# Side-chain choices in a minibinder for ribosome-binding factor A

A phenylalanine stands out at this site on bacterial ribosome-binding factor A, an aromatic ring on a helix rich in charged and polar residues. The site also takes in neighbouring strands, loops and a further helix. The binder is a 66-residue miniprotein with two helices.

Target sequence: MKPIRLARIASQLREEISRIIQFDLKDPRIGSLTVLAVEPTEDLKECKVFVSIMGDEANQRTSLRGLEAARGKIQALLSTQIQLRETPILRFELDESQQRTQAIEEKIRAARAEDELAALEREKRGTPAETEPDSDDDLATS

Starting binder: SEEERRAIERLRLLFALQRTLNEYLALLQEHKRRGPGGENERDYRRQARRLIRRIFRYADRIAALQ

Folding the sequences together gives this model.
């Protein structure tokens, strides 16, 4: 299959699977989650679905189990809404980027706490360690 | 260094994604509380699709930095 067609199908699948999960399922086990990305195989027989789930590890595990239990229903609904010869088998995977964000955030918070202590001891004269305030302004303009 | 700059940009995008996810989940919780309804359902779906498209754009940008 051409890469452009596969990418279009992947975008379609991501959109439709997300719609089914948020609008067509009323399963409380699924909790607060959203689809971030999908990776269909070239033959479209399988599709990995990466999801972001709010909460701690226990909530993420429970929601993922609920999503797996709903796989058949999701695939049935998907088959009525896509125009593929065959509905791919969905494989749900937790996206770990939000967990990595929390770990990075903790490292940044710890580093800022150290900088704040150093700055208090120096009576806030210099700002040698804080070089990123201008970058926040640049982000606002894009 | 370029490696550090890329990591900082990815982190900024991850925070933006997190804020958008929180906005989307708040919309979803409110919709679950109110239940489905005619005109409100169309407005809800429109808002949800806007937020989901933004989520997809952030996710795509984050993946491009990896």
């Amino acid at each position: 299959m051409k890469p452009i067609r596969l990418a279009r199908i992947a975008s379609q699948l991501r959109e439709e699977i997300s719609r089914i999960i948020q609008f067509d399922l009323k399963d409380p086990r699924i909790g607060s989650l959203t689809v971030l990305a999908v990776e269909p195989t070239e033959d479209l027989k399988e599709c990995k679905v990466f999801v972001s789930i709010m909460g701690d590890e226990a909530n993420q595990r429970t929601s993922l189990r609920g999503l797996e239990a709903a796989r058949g229903k999701i695939q049935a609904l998907l088959s009525t809404q896509i125009q593929l010869r065959e509905t791919p088998i969905l494989r749900f995977e937790l996206d770990e980027s939000q967990q990595r964000t929390q770990a990075i955030e903790e490292k940044i918070r710890a580093a800022r706490a150290e900088d704040e202590l150093a700055a208090l001891e120096r009576e806030k004269r210099g700002t040698p360690a804080e070089t990123e305030p201008d970058s926040d302004d640049d982000l606002a303009t894009s | 260094s370029e490696e550090e700059r890329r990591a900082i940009e990815r982190l900024r995008l991850l925070f933006a994604l997190q804020r958008t996810l929180n906005e989307y989940l708040a919309l979803l919780q409110e919709h679950k509380r109110r239940g489905p309804g005619g005109e409100n359902e169309r407005d809800y779906r429109r808002q949800a699709r806007r937020l989901i498209r933004r989520i997809f754009r952030y996710a795509d940008r984050i993946a491009a930095l990896q």

All structures and binding outcomes here are predictions from a modelled interface, not measurements. Each step makes a substitution in the parent sequence, meaning the best design up to that point, and is compared with it.

## Step 1: N22R

N22 lies in helix 1 of the starting binder, which has no reliable placement on the target and hence no contacts to describe. With arginine here, the design comes out ahead in the prediction and becomes the parent sequence. R22 holds no consistent contact with the target in this model, so the contacts do not explain the gain.

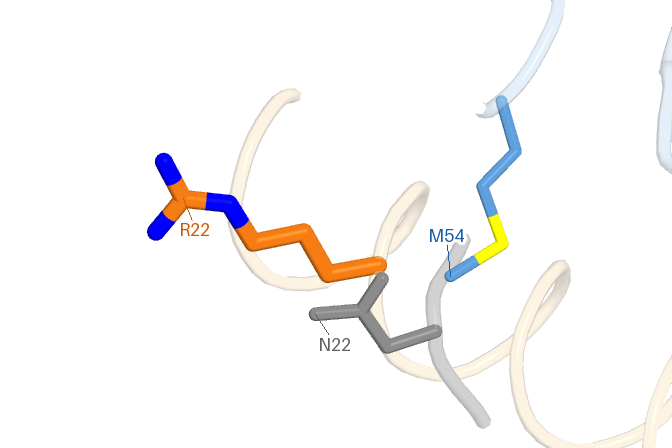
N22R near target M54, with the old side chain in gray, the new one in orange and the target in blue. Here and below, any dashes link polar atoms that lie close in one sampled model; a bond that most other predictions lack is treated as absent in the text.

## Step 2: I52H

Histidine replaces I52, a helix 2 residue that brushes target S18, Q22 and T34. The modelled interface deteriorates sharply, and I52 stays. The variant cannot be placed with confidence. Light as its contacts are, isoleucine may fill a space between the target's helix and strand that suits a flat, more polar ring poorly.

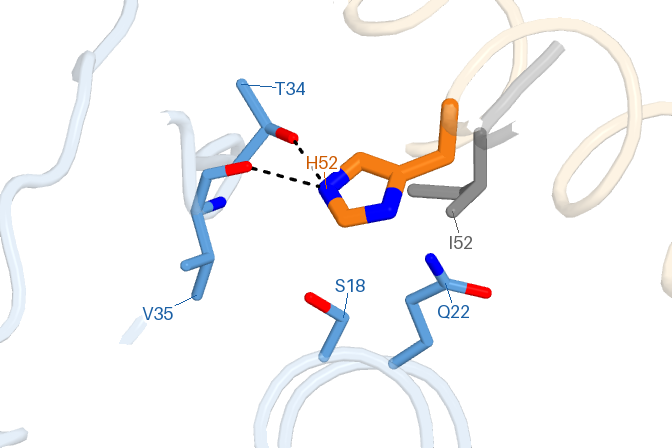
I52H beside target S18, Q22, T34 and V35.

## Step 3: R45F

R45, also in helix 2, rests against target F23, and this step changes it to phenylalanine. The result is a large predicted loss, so the parent sequence stands. No dependable binding arrangement emerges. Aromatic rings often pair well, but this position may need a flexible side chain whose polar end can face water.

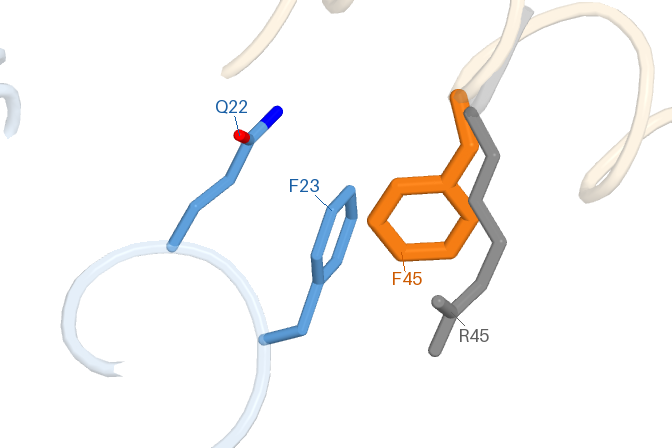
R45F laid onto the parent's pose, with target Q22 and F23.

## Step 4: F15R

In helix 1, F15 lies against target T101, I104, E105 and I108. With arginine in its place the prediction is essentially level, and F15 is retained.

R15 forms a salt bridge with target E105, and binder L11 gains packing on the same glutamate, while binder E4 comes close to the like-charged target D115. The new attraction may roughly offset the lost ring packing and the added repulsion.

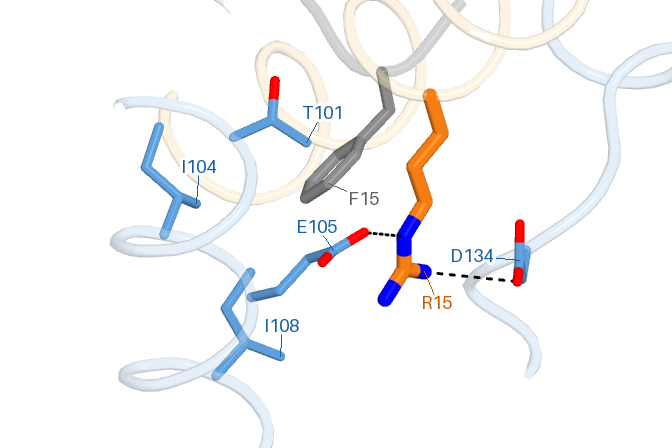
F15R with target T101, I104, E105, I108 and D134.

## Step 5: I55A

I55 of helix 2, which grazes the target strand at T34, V35 and L36, is shortened to alanine. The variant scores far below the parent sequence and is dropped. Its position on the target becomes uncertain. The bulk of isoleucine probably helps cover the strand or brace the binder's helices, which a methyl group could hardly do.

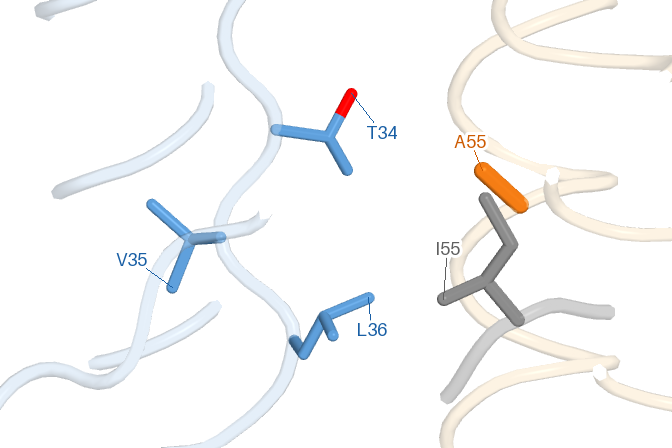
I55A over target T34, V35 and L36.

## Step 6: F56I

The adjacent binder residue, F56, leans on target R14 and E15. Substituting isoleucine is computed to be strongly unfavorable, and F56 remains. The model no longer settles on a trustworthy complex. A broad ring can lie along the carbon stems of arginine and glutamate, and a shorter, branched side chain may be unable to cover them.

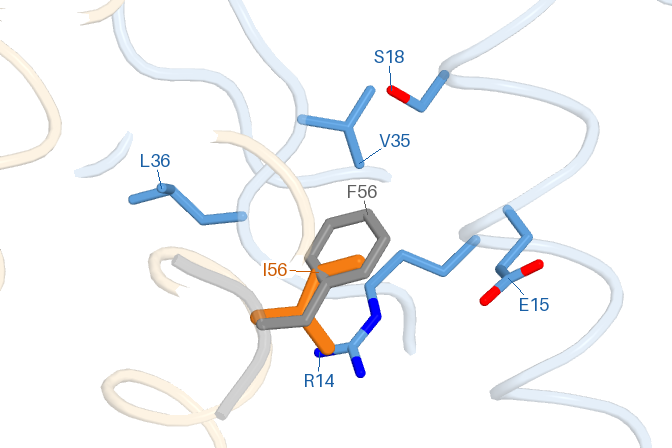
F56I laid onto the parent's pose, with target R14, E15, S18, V35 and L36.

## Step 7: Q18Y

Q18 in helix 1 sits against target T101 and is exchanged for tyrosine. This design comes out behind in the prediction and is not kept. It has no well-defined docking, so the cause is uncertain, but a rigid ring may be too bulky where slender glutamine fits beside the target helix.

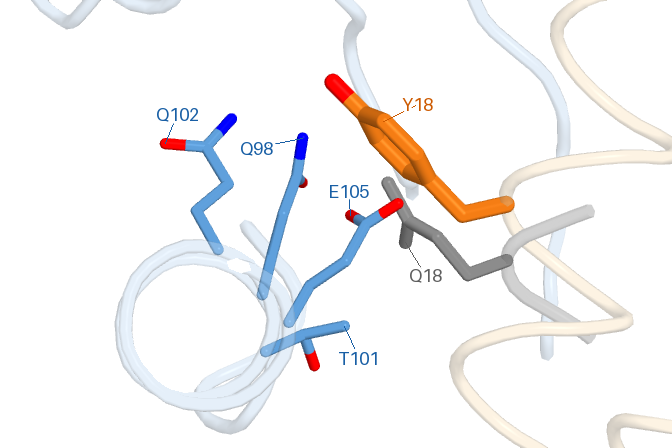
Q18Y facing target Q98, T101, Q102 and E105.

## Step 8: L11F

Phenylalanine takes the place of L11, a helix 1 residue in glancing contact with target I104. The modelled interface deteriorates, leaving the parent sequence unchanged. No contacts can be reliably assigned to F11. A light contact need not mean there is room to fill, and the larger ring may crowd this edge.

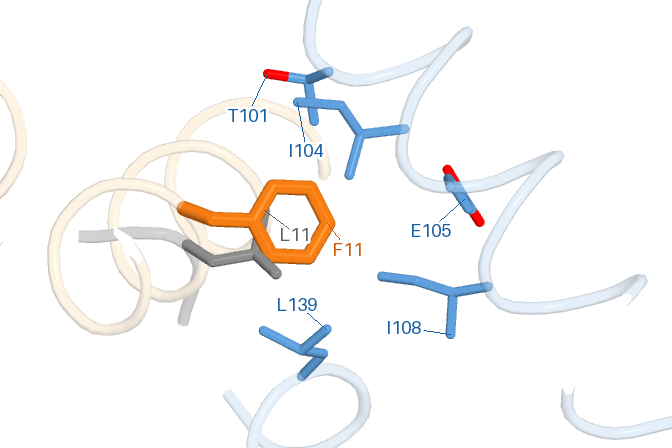
L11F with target T101, I104, E105, I108 and L139.

## Step 9: L28V

Toward the end of helix 1, L28 presses on target loop residue S32. Changing it to valine brings a large predicted gain, and L28V joins N22R in the parent sequence.

V28 only skims target G31, and the binder shifts. Binder R22 now packs against target M54, and binder I55 against target T34. In exchange, binder F15, L21 and Y24 lose their packing on target I104, L36 and T34, respectively. The shorter side chain plausibly lets the whole binder seat itself better beside the loop.

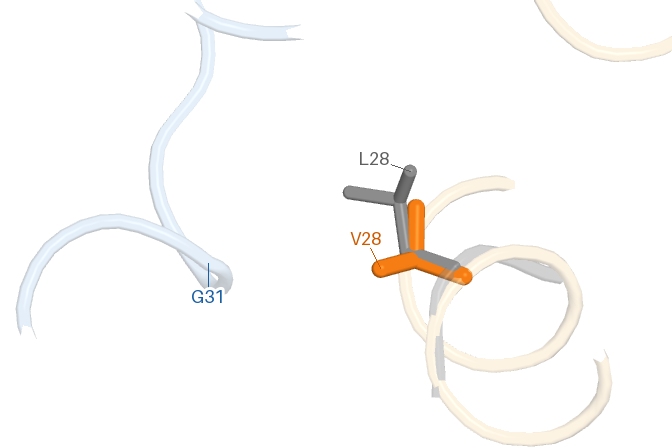
L28V near target G31, with the old binder laid onto the new pose.

## Step 10: L17Y

L17, midway along helix 1, makes a hydrophobic contact with target L36. The tyrosine variant comes out far behind in the prediction and is set aside. It lacks a credible bound position. Leucine against leucine is a compact, nonpolar pairing, and tyrosine may disrupt it through extra length or a hydroxyl that is costly to bury.

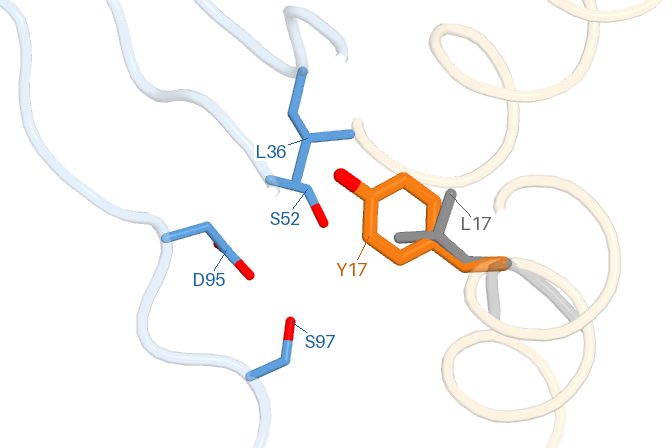
L17Y laid onto the parent's pose, with target L36, S52, D95 and S97.

## Step 11: F56L

Binder F56, still lying across target R14 and E15, now becomes leucine. The design scores far below the parent sequence, which keeps F56. As with isoleucine, the placement is unreliable. Leucine is hydrophobic and forms helices readily, so the two results together suggest that the ring's size or aromatic face is what matters.

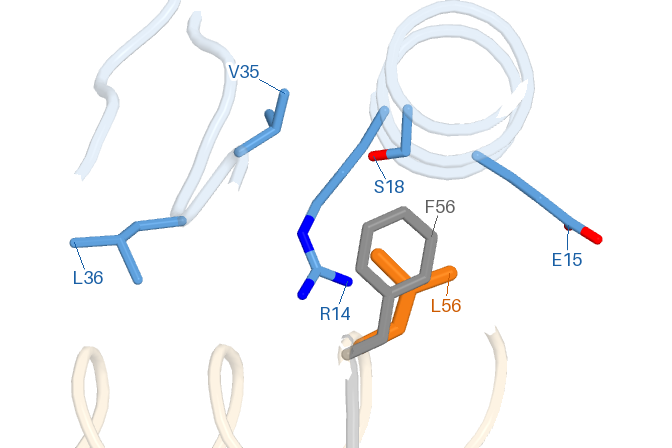
F56L with target R14, E15, S18, V35 and L36.

## Step 12: E2S

E2, at the beginning of helix 1, has no lasting contact with the target. Serine here leaves the prediction about where it was and is not carried forward. S2 is just as detached, which probably accounts for the tolerance. Elsewhere, binder R49 gains a salt bridge with target E15 and binder R10 is no longer close to target R100, with no evident net benefit.

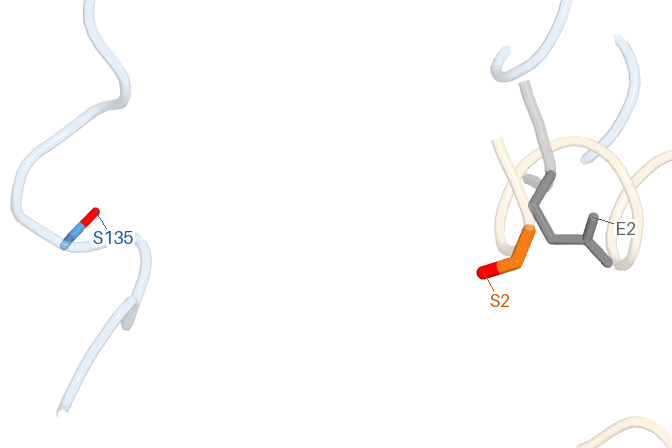
E2S shown with target S135.

## Step 13: Y24R

Y24 in helix 1 makes only faint contact with target Q22, L33 and T34. When arginine replaces it, the modelled interface improves, and the parent sequence becomes N22R+Y24R+L28V.

R24 hydrogen-bonds to the backbone of target G31 and L33, and both hydrogen-bonds to and packs against T34. Its reach and hydrogen-bond donors likely suit the backbone oxygens where the loop enters the strand. Along the helix, binder R10 gains a hydrogen bond to target S97, binder L14 a backbone hydrogen bond with target Q98, and binder F15 returns to target I104. Binder R10 also escapes the like charge of target R100, while binder L21 leaves target S52 and binder R53 loses its salt bridge with target E15.

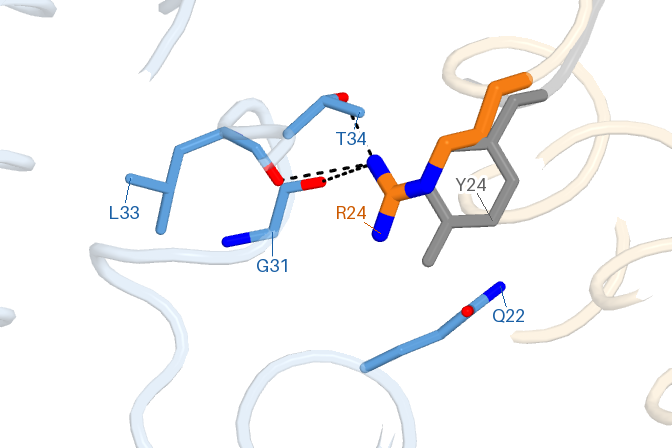
Y24R beside target Q22, G31, L33 and T34.

## Step 14: R45L

Leucine is substituted for binder R45, which continues to lie against target F23. The change is computed to be strongly unfavorable and is discarded.

L45 still packs against F23, so the local contact does not explain the loss. On the other helix, the hydrogen bonds of binder R10 and L14 to target S97 and Q98 disappear, as does the packing of L14 on target T101. Taken with R45F, this suggests that a wholly nonpolar side chain is a poor fit here.

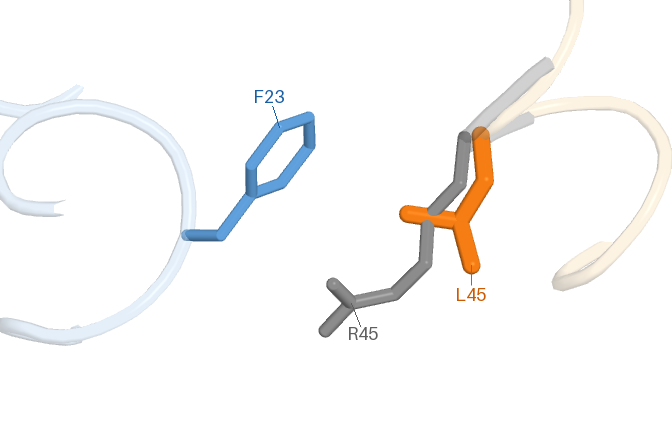
R45L next to target F23.

## Step 15: R45E

Glutamate reverses the charge of binder R45 beside target F23. The variant scores on a par with the parent sequence, and R45 stays. E45 preserves the packing against F23, so a positive charge appears unnecessary. Both arginine and glutamate offer a carbon stem with a water-loving tip, a combination that leucine and phenylalanine lack.

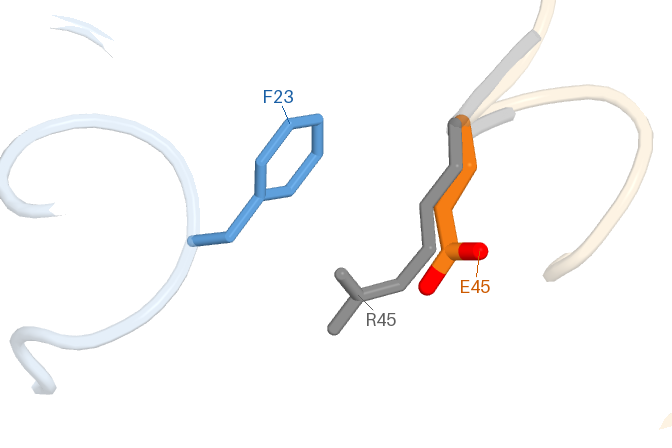
R45E next to target F23.

## Step 16: R22N

In the current parent sequence, R22 packs against target M54 and R109 and forms a salt bridge with E105, despite the nearby positive charge of R109. Returning it to asparagine gives a predicted loss, so R22 is kept.

N22 scarcely reaches M54. Binder L21 gains packing on target S52, but binder R10 and L14 lose their hydrogen bonds, and L14 its packing on target T101. Asparagine presumably lacks both the length and the charge this position uses.

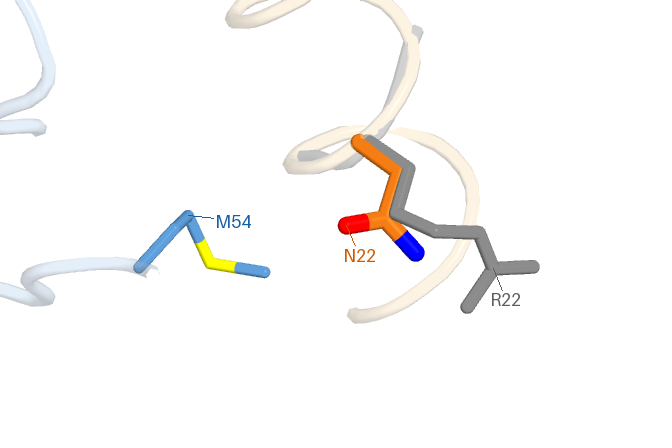
R22N near target M54, with the old binder laid onto the new pose.

## Step 17: R22I

Isoleucine is next to replace binder R22 among target M54, E105 and R109. It comes out behind in the prediction and is not adopted.

I22 meets M54 only lightly and cannot form the salt bridge. Binder L11 gains packing on target I104, and binder L21 on target S52 and M54, but binder L17 leaves target L36 and the hydrogen bonds of binder R10 and L14 are lost. The added packing apparently does not repay these losses.

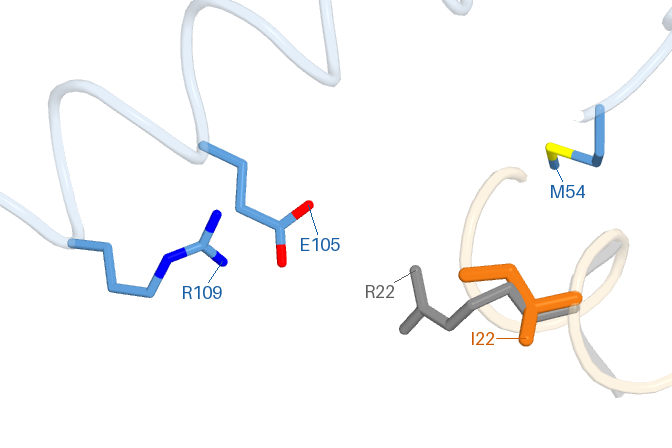
R22I with target M54, E105 and R109.

## Step 18: R22L

This step swaps binder R22, with its contacts to target M54, E105 and R109, for leucine. The variant scores below the parent sequence, and arginine remains.

L22 does pack against M54, and binder L21 picks up target S52. However, binder R10 loses its hydrogen bond to target S97, and binder Q18 loses both its hydrogen bond to target Q98 and its packing on E105. Covering M54 seems insufficient. Asparagine, isoleucine and leucine all forgo the salt bridge, which points to arginine's combination of reach and charge.

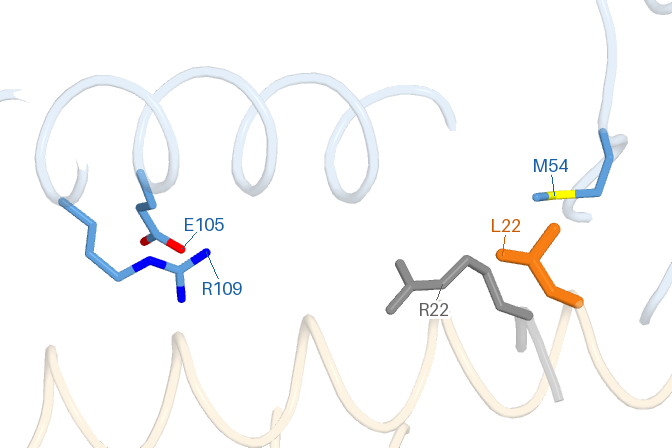
R22L with target M54, E105 and R109.

## Step 19: L21S

L21 of helix 1, nestled against target T34 and Q98, is changed to serine. The modelled interface deteriorates severely, and L21 is retained.

S21 makes only marginal contact with target T34 and M54, and the binder moves. Binder R24 and Y44 gain hydrogen bonds to target Q22, while binder R45 approaches the like-charged target R19. Binder R10 and L14 lose their hydrogen bonds, and binder L17 its packing on target Q98. Leucine probably provides central nonpolar bulk that keeps helix 1 in register.

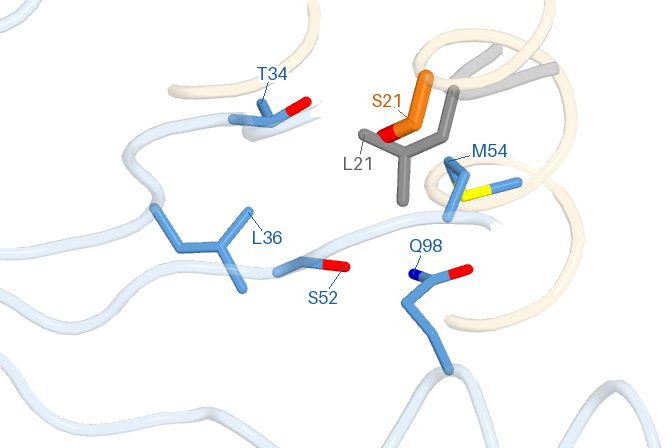
L21S among target T34, L36, S52, M54 and Q98.

## The resulting design and what the target wants

The best design is N22R+Y24R+L28V, which comes out far ahead of the start in the prediction and has a confidently modelled interface.

Final binder: SEEERRAIERLRLLFALQRTLRERLALVQEHKRRGPGGENERDYRRQARRLIRRIFRYADRIAALQ

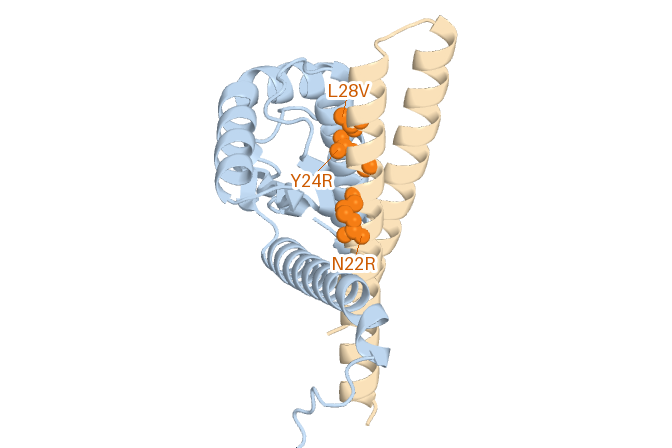
The whole final complex, with the target in pale blue, the binder in pale orange and the side chains of N22R+Y24R+L28V as orange spheres.

The predictions favor an aliphatic centre, with binder L17, L21 and I55 covering target L36 and T34, and binder I52 against target Q22. Binder L25 extends this surface to target S32 and M54, while the smaller valine is preferred over leucine at position 28. Along the target helix from S97 to E105, binder R10, L14, F15 and Q18 mix hydrogen bonds with packing, and position 15 also accepts arginine. Arginine is favored at binder position 22, to span target M54 and E105, and at 24, to reach the target backbone at G31 and L33.

On helix 2, Y44, R45, A48 and R49 surround target F23, and position 45 is predicted to do best with a charged side chain of either sign. Binder position 56 favors phenylalanine over the stems of target R14 and E15, with binder D60 adding a salt bridge to R14. The roles of binder R10, L14, L25, Y44, A48, R49 and D60 rest on modelled contacts alone, since none is varied.

In the binder, the predictions argue against aromatic rings at 11, 17 and 18, histidine at 52, small residues at 21 and 55, shorter neutral residues at 22, nonpolar residues at 45 and aliphatic replacements at 56.